# Fitting a nanobody to a TIM44-like domain

How does a binder grip a surface where charged and hydrophobic side chains lie side by side? This site on a TIM44-like domain-containing protein from Lactococcus lactis subsp. cremoris mixes both across its strands and loops. Covering nonpolar surface is generally favorable, but taking water away from a charge is costly unless a polar partner replaces it.

Target sequence: MNDPALAQEIEEIFLNVQEAWDKQDLQSLSPFYGDQLYEKHQKVLEKMRNKGQINHTRSAILDGITRYKEIKDNQFEVDLYFVAIDYLVSIDSGQIISGNNQYRREFKQRWTFSGQKGALRVEKMREFKI

Starting nanobody: QVQLVESGGGLVQAGGSLRLSCAASGSIISNAYTGWYRQAPGKQRELVAAITRRGRIEYADSVKGRFTLSRDNAKNTVYLQMNSLKPEDTAVYYCNVNRGTQYWGQGTQVTVSS

Folding the sequences together gives this model.
């Protein structure tokens, strides 16, 4: 990423998303989530809670921002490479259903942003298997 | 199959230094999240230091300023320089490589005498 101010804003949003997801508090992200993404992620969290499950994402480190690509309507895409602790637990028992709560694993996601620097909103997130 | 070989552990007086090495088969270290964990008797294994694929380094708060992690991609090796050692640093130190699957070395003992 050859724009330090843009990279810093993207990293700040990224870290806030991880924390809000971990705390089940997506409402704190409404200023920087597009409306459709917000509704989508609220439904995902609701389904997990209906199953008695919580997904935790902790200790995230953003490792790289690559593949900057402008698209229509003042939007751009980037690929985010990061590591984090990621695991799913049962609310009732506290047992780990999947993942690991001690070791980070690698992720790659493609995020679509809209808006201008200082006022970015996330419109889409796509996960890639690595 | 990836194999990790740790070396450089031993007995040292408080205030002393040790350098741990972890060599891997293949080029796995240069392309993976790699680091060191340690485990003292009766305690959980804890992160000491790790380096990402793209070179970002994180240290546990208890070792910041005393330990330095480095990676030599040509030798497919990661190093942990441990300075100003304290008795509470006594543990078995494990090399870890994460590349879809977690790979662990056999461990190397570090003992810091007061």
């Amino acid at each position: 990423m050859n724009d330090p101010a843009l990279a810093q804003e993207i990293e700040e949003i990224f870290l806030n998303v991880q924390e809000a997801w971990d705390k089940q508090d997506l409402q704190s992200l409404s200023p920087f989530y597009g409306d459709q993404l917000y509704e989508k992620h609220q439904k995902v969290l609701e389904k997990m809670r209906n199953k008695g499950q919580i997904n935790h994402t902790r200790s995230a480190i953003l490792d790289g921002i690559t593949r900057y690509k402008e698209i229509k309507d003042n939007q751009f895409e980037v690929d985010l490479y990061f590591v984090a602790i990621d695991y799913l637990v049962s609310i009732d028992s506290g047992q780990i259903i999947s993942g690991n709560n001690q070791y980070r694993r690698e992720f790659k996601q493609r995020w679509t942003f809209s808006g201008q620097k200082g006022a970015l909103r996330v419109e889409k997130m796509r996960e890639f298997k690595i | 199959q990836v194999q990790l070989v740790e070396s450089g552990g031993g007995l040292v007086q408080a205030g002393g230094s040790l350098r741990l090495s972890c060599a891997a088969s293949g080029s796995i270290i240069s392309n993976a999240y790699t680091g060191w964990y340690r485990q003292a008797p009766g305690k959980q294994r804890e992160l000491v230091a790790a380096i990402t694929r793209r070179g970002r380094i994180e240290y546990a708060d208890s070792v910041k300023g005393r330990f330095t992690l480095s990676r030599d991609n040509a030798k497919n090796t990661v190093y942990l320089q441990m300075n100003s050692l304290k008795p509470e640093d006594t543990a078995v130190y494990y090399c870890n490589v994460n590349r879809g699957t977690q790979y662990w070395g056999q461990g190397t003992q570090v003992t810091v005498s007061s």

None of these nanobodies has been made or assayed, and both the structures and the binding effects are computed. Numbering runs sequentially along each chain and follows no antibody scheme. Each variant is built on the current lead, initially the starting nanobody, and compared with it.

## CDR1 and CDR2 against the strands

Binder Y33, in CDR1, rests against target V83, R104 and E106. It hydrogen-bonds to R104 and, through its backbone, to E106. What happens when Y33F removes its hydroxyl?

Result: Predicted binding is essentially unchanged, and the current lead stays. F33 still covers target V83 and R104 but makes neither hydrogen bond, suggesting that the ring does most of the work in this setting.

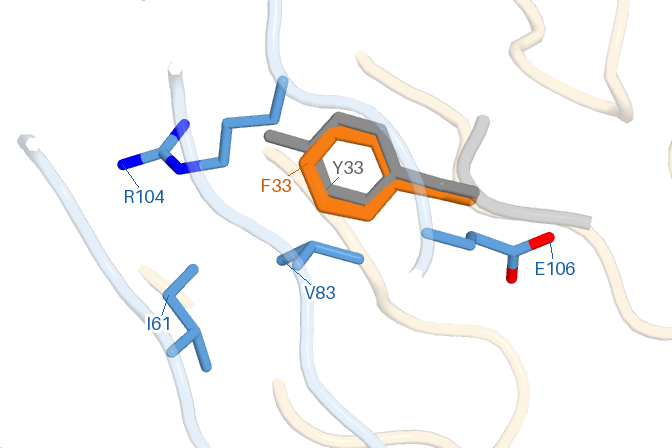
Y33F beside target I61, V83, R104 and E106, with the old side chain gray, the new one orange and target residues blue. Only one of the repeated predictions is pictured each time, with dashes for its possible hydrogen bonds; the text goes by what most predictions agree on, which may be fewer bonds.

In CDR2, binder R54 lies against target D63 and Y81, its backbone hydrogen-bonded to D63. Binder R56 forms a salt bridge with target E11, touches I61 and bonds to the L62 backbone. How does R54Q+R56W, which neutralizes both, fare?

Result: The variant is predicted to bind far worse and is dropped. It has no reliable modelled placement on the target, and the effects of the two substitutions cannot be separated.

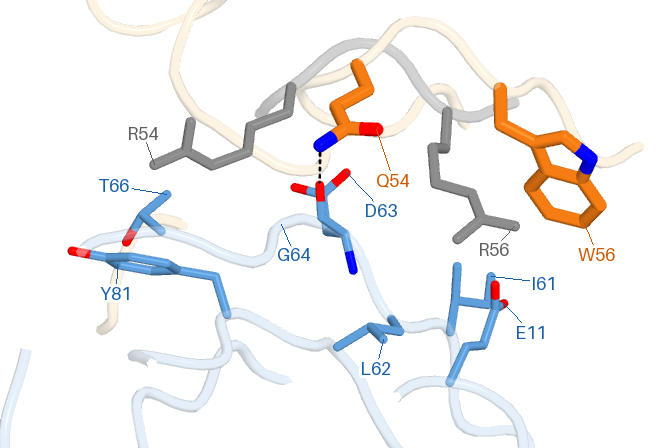
R54Q+R56W with target E11, I61, L62, D63 and Y81.

Y33W+R56Y enlarges the ring over target V83 and R104 and puts a tyrosine in place of the arginine that reaches target E11. What does the extra aromatic surface do?

Result: Predicted binding is greatly reduced, so neither substitution is kept. The binding geometry becomes uncertain. Crowding by tryptophan or loss of the arginine's contacts could be responsible.

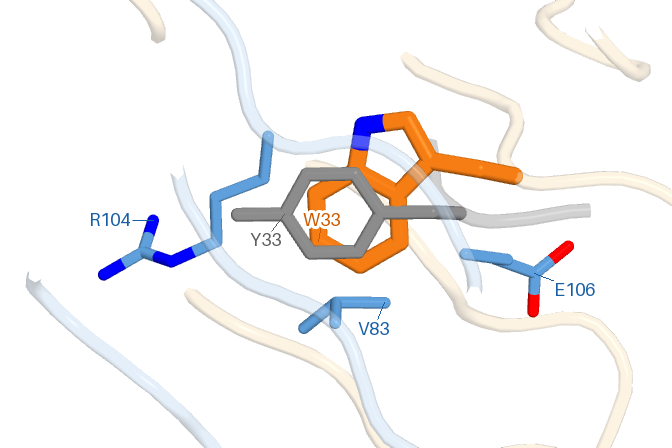
Y33W with target V83, R104 and E106.

R54P puts a rigid residue where the binder's arginine meets target D63 and Y81. How does the loop respond?

Result: This variant is predicted to bind much worse and is set aside, with no convincing docked arrangement. Proline lacks an amide hydrogen and restricts the backbone, so it may disrupt the main-chain bond to target D63.

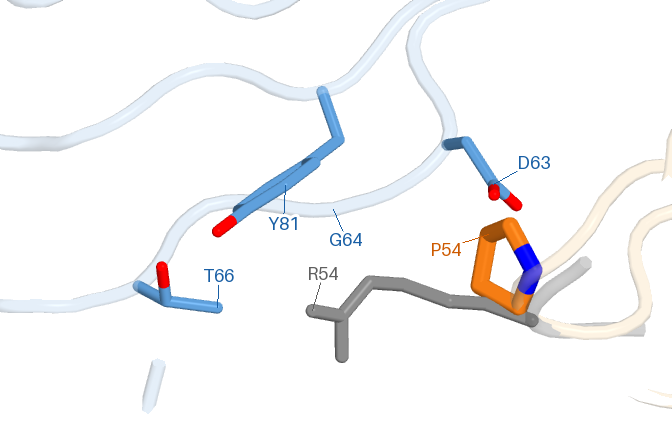
R54P laid onto the earlier design's pose, with target D63, G64, T66 and Y81.

Next door, binder R53 forms a salt bridge with target E106. What follows when R53W trades that charge for a broad ring?

Result: Predicted binding is sharply reduced, and the starting nanobody remains the current lead. No dependable pose emerges. A bulky, neutral indole plausibly suits this acidic neighborhood less than a flexible cation does.

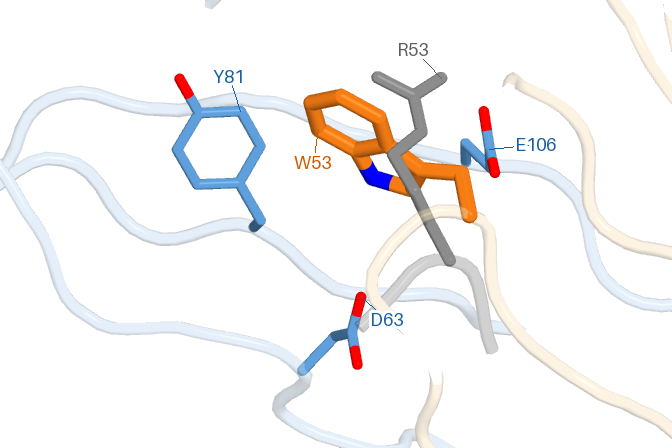
R53W with target D63, Y81 and E106.

Binder A32, in CDR1, only grazes target E106, while binder Y33 covers target V83 and R104. What does trimming both with A32G+Y33F do?

Result: Predicted binding is improved, and this becomes the current lead. G32 makes no lasting contact, F33 stays on target V83 and R104, and binder N98 leaves target R105. These contacts do not explain the gain. Since Y33F alone is neutral, glycine probably contributes, alone or with F33, perhaps by freeing the loop's backbone.

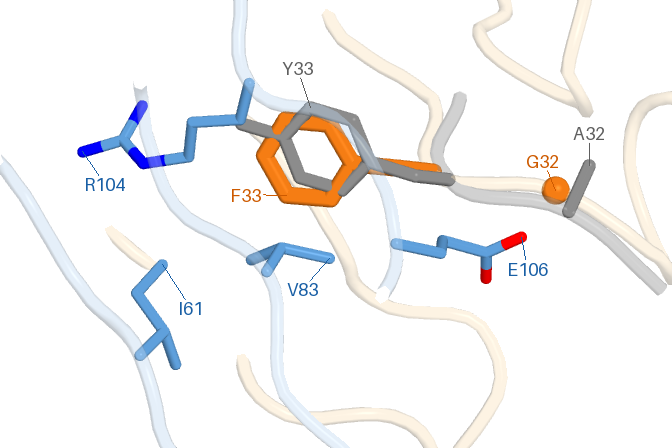
A32G+Y33F with target I61, V83, R104 and E106.

## Around target D63 and E106

In CDR3, binder N98 now hydrogen-bonds to the backbone of target R104. What comes of N98Y, which swaps a short amide for a phenol?

Result: The variant is predicted to bind better and is carried forward. Y98 lies against target R105 and E106. Binder Q102 trades contact with target Y103 for a bond to the R104 backbone, and binder R53 loses its salt bridge in this model. The ring likely helps by covering the nonpolar stems of the charged side chains.

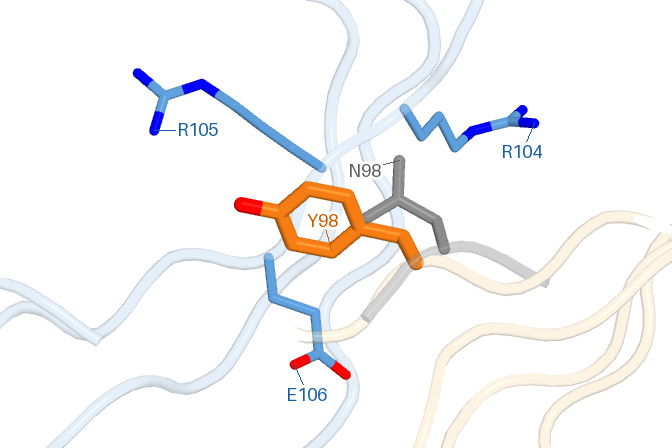
N98Y with target R104, R105 and E106.

In the current lead, binder R54 touches target D63 and Y81, holding D63 by both a backbone hydrogen bond and a salt bridge. How does the hydrophobic substitution R54F compare?

Result: Predicted binding is improved, giving a new current lead. F54 keeps the backbone bond and spreads across target D63, G64, T66 and Y81. Binder T52 gains contact with target V83, and binder R53 with target D63 and Y81, while binder R56 loses its salt bridge. Broad packing with an intact backbone bond appears to matter more here than charge.

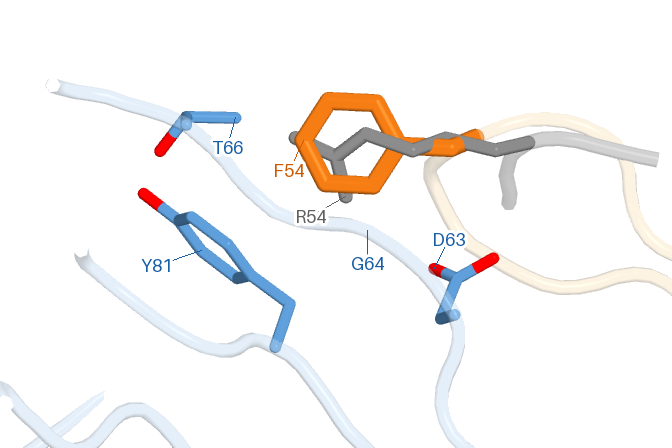
R54F with target D63, G64, T66 and Y81.

Binder R53 now touches target Y81, pairs with E106 again and bonds through its backbone to D63. What does R53Y do here?

Result: Predicted binding is greatly reduced, so arginine stays. Y53 retains only the backbone bond, and binder T52 loses target V83. With tryptophan also disfavored, the position seems to need arginine's flexible reach, its charge, or both.

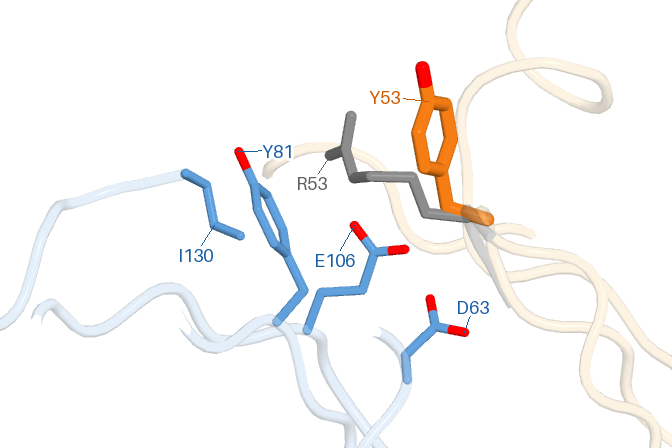
R53Y with target D63, Y81, E106 and I130.

## CDR3 over target R105

Binder Y98 covers target R105 and E106 and, in the current lead, also hydrogen-bonds to R105. What if Y98N restores the original residue?

Result: The reversion is predicted to bind far worse and is discarded. N98 touches target R105 and bonds to the E106 backbone, but binder T52, E58 and Q102 each lose a contact. Tyrosine may therefore help seat the wider interface.

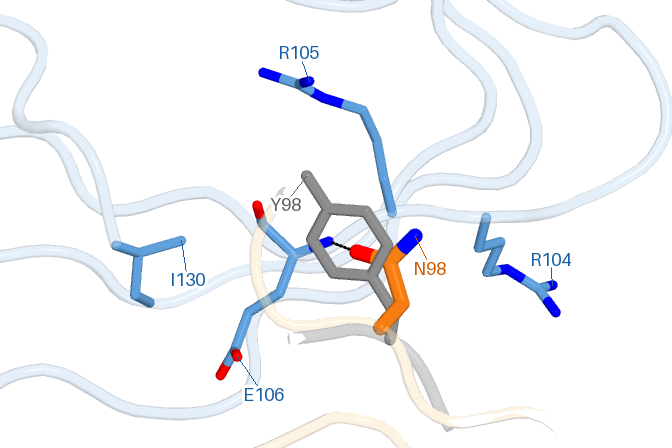
Y98N with target R104, R105, E106 and I130.

Y98L replaces the same ring over target R105 and E106 with a branched hydrocarbon. How does aliphatic packing compare?

Result: Predicted binding is reduced, and Y98 stays. L98 touches target R104, R105 and E106 but lacks the hydrogen bond. Some contacts appear elsewhere, while binder R53 loses its packing against target Y81 and E106. Nonpolar bulk seems to supply only part of what tyrosine offers.

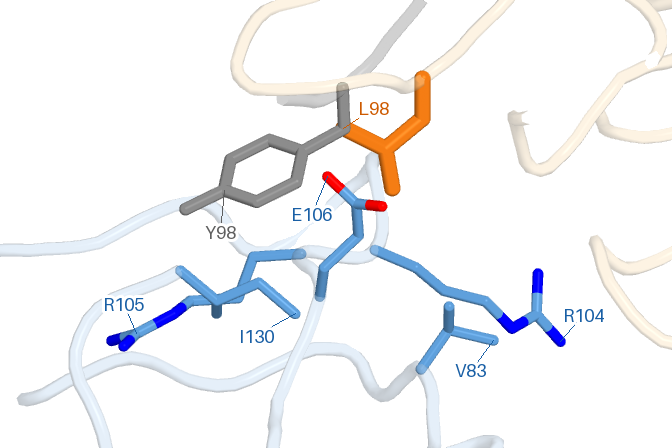
Y98L with target V83, R104, R105 and E106.

Y98R puts a positive charge where the tyrosine meets basic R105 and acidic E106 of the target. How does this mixed patch respond?

Result: The variant is predicted to bind much worse and is not kept. Its placement is uncertain, but repulsion from target R104 and R105 may outweigh any attraction to E106.

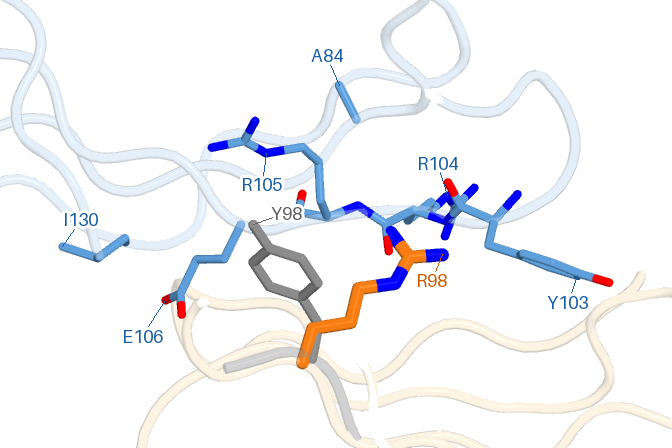
Y98R laid onto the earlier design's pose, with target Y103, R104, R105 and E106.

## Around target I61, R104 and I130

In CDR2, binder T52 hydrogen-bonds to target D63 and touches V83, while binder E58 touches target I61 and forms a salt bridge with R104. What does T52Y+E58Y bring?

Result: Predicted binding is reduced, leaving the current lead in place. Y52 contacts target I61, D63 and V83, Y58 scarcely reaches I61, and binder L47 meets target R104. Losing both polar interactions may outweigh the added packing, though neither substitution can be singled out.

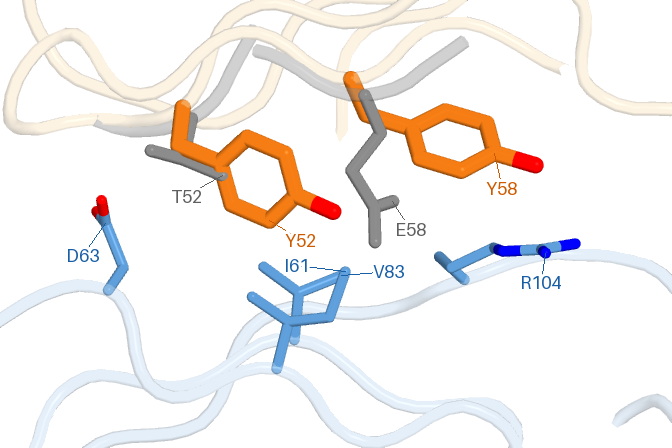
T52Y+E58Y with target I61, D63, V83 and R104.

Binder G100, in CDR3, shares a backbone-to-backbone hydrogen bond with target I130. What is the effect of one added methyl group, G100A?

Result: The variant is predicted to bind worse, so glycine stays. The hydrogen bond persists, and the contacts offer no explanation. The loop may prefer a conformation more accessible to glycine.

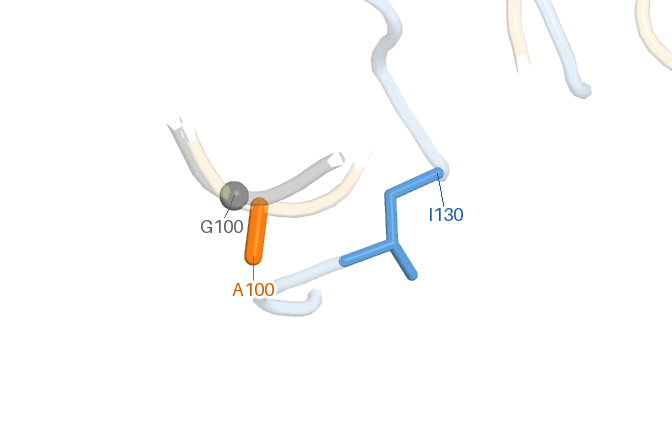
G100A with target I130.

Binder F33 rests on target V83 and R104. What happens when F33Y returns its hydroxyl?

Result: Predicted binding is improved, and the variant becomes the current lead. Y33 keeps the packing and adds a hydrogen bond to target R104, while binder E58 loses contact with target I61. The bond is the likely benefit. Since the hydroxyl makes little difference in the starting nanobody, its value apparently depends on the surrounding substitutions.

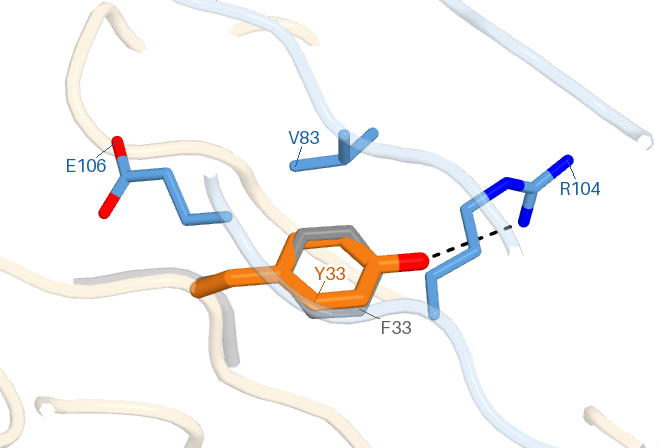
F33Y with target V83, R104 and E106.

## The whole interface

The best design overall carries A32G+R54F+N98Y. It is predicted to bind far better than the starting nanobody, and its interface is modelled with confidence.

Final sequence: QVQLVESGGGLVQAGGSLRLSCAASGSIISNGYTGWYRQAPGKQRELVAAITRFGRIEYADSVKGRFTLSRDNAKNTVYLQMNSLKPEDTAVYYCNVYRGTQYWGQGTQVTVSS

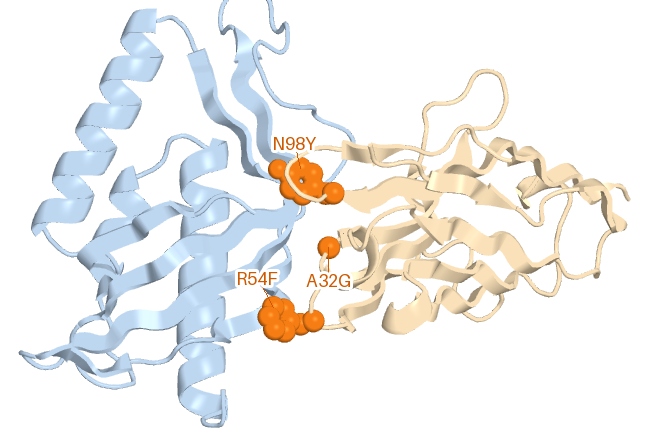
The final complex, with the target pale blue, the binder pale orange and side chains that differ from the start as orange spheres.

What does this target want from a binder? The predictions favor aromatic rings at three binder positions: Y33 on target V83 and R104, F54 on target D63, G64 and Y81, and Y98 on target R105 and E106. Both tyrosines also hydrogen-bond to a target arginine.

Around these rings, the favored design keeps polar partners for the target's charges: binder T52 and the CDR2 backbone for D63, binder R53 for E106, and binder E58 for R104. Binder R56 bonds to the target backbone, while framework Y37 and W104 cover target Y103. Glycine is preferred to alanine at binder position 100, and probably at 32.

The predictions disfavor proline at binder position 54, tryptophan or tyrosine at 53, and asparagine, leucine or arginine at 98. Replacing binder T52, R56 or E58 with aromatics also looks risky, though that evidence comes only from paired substitutions.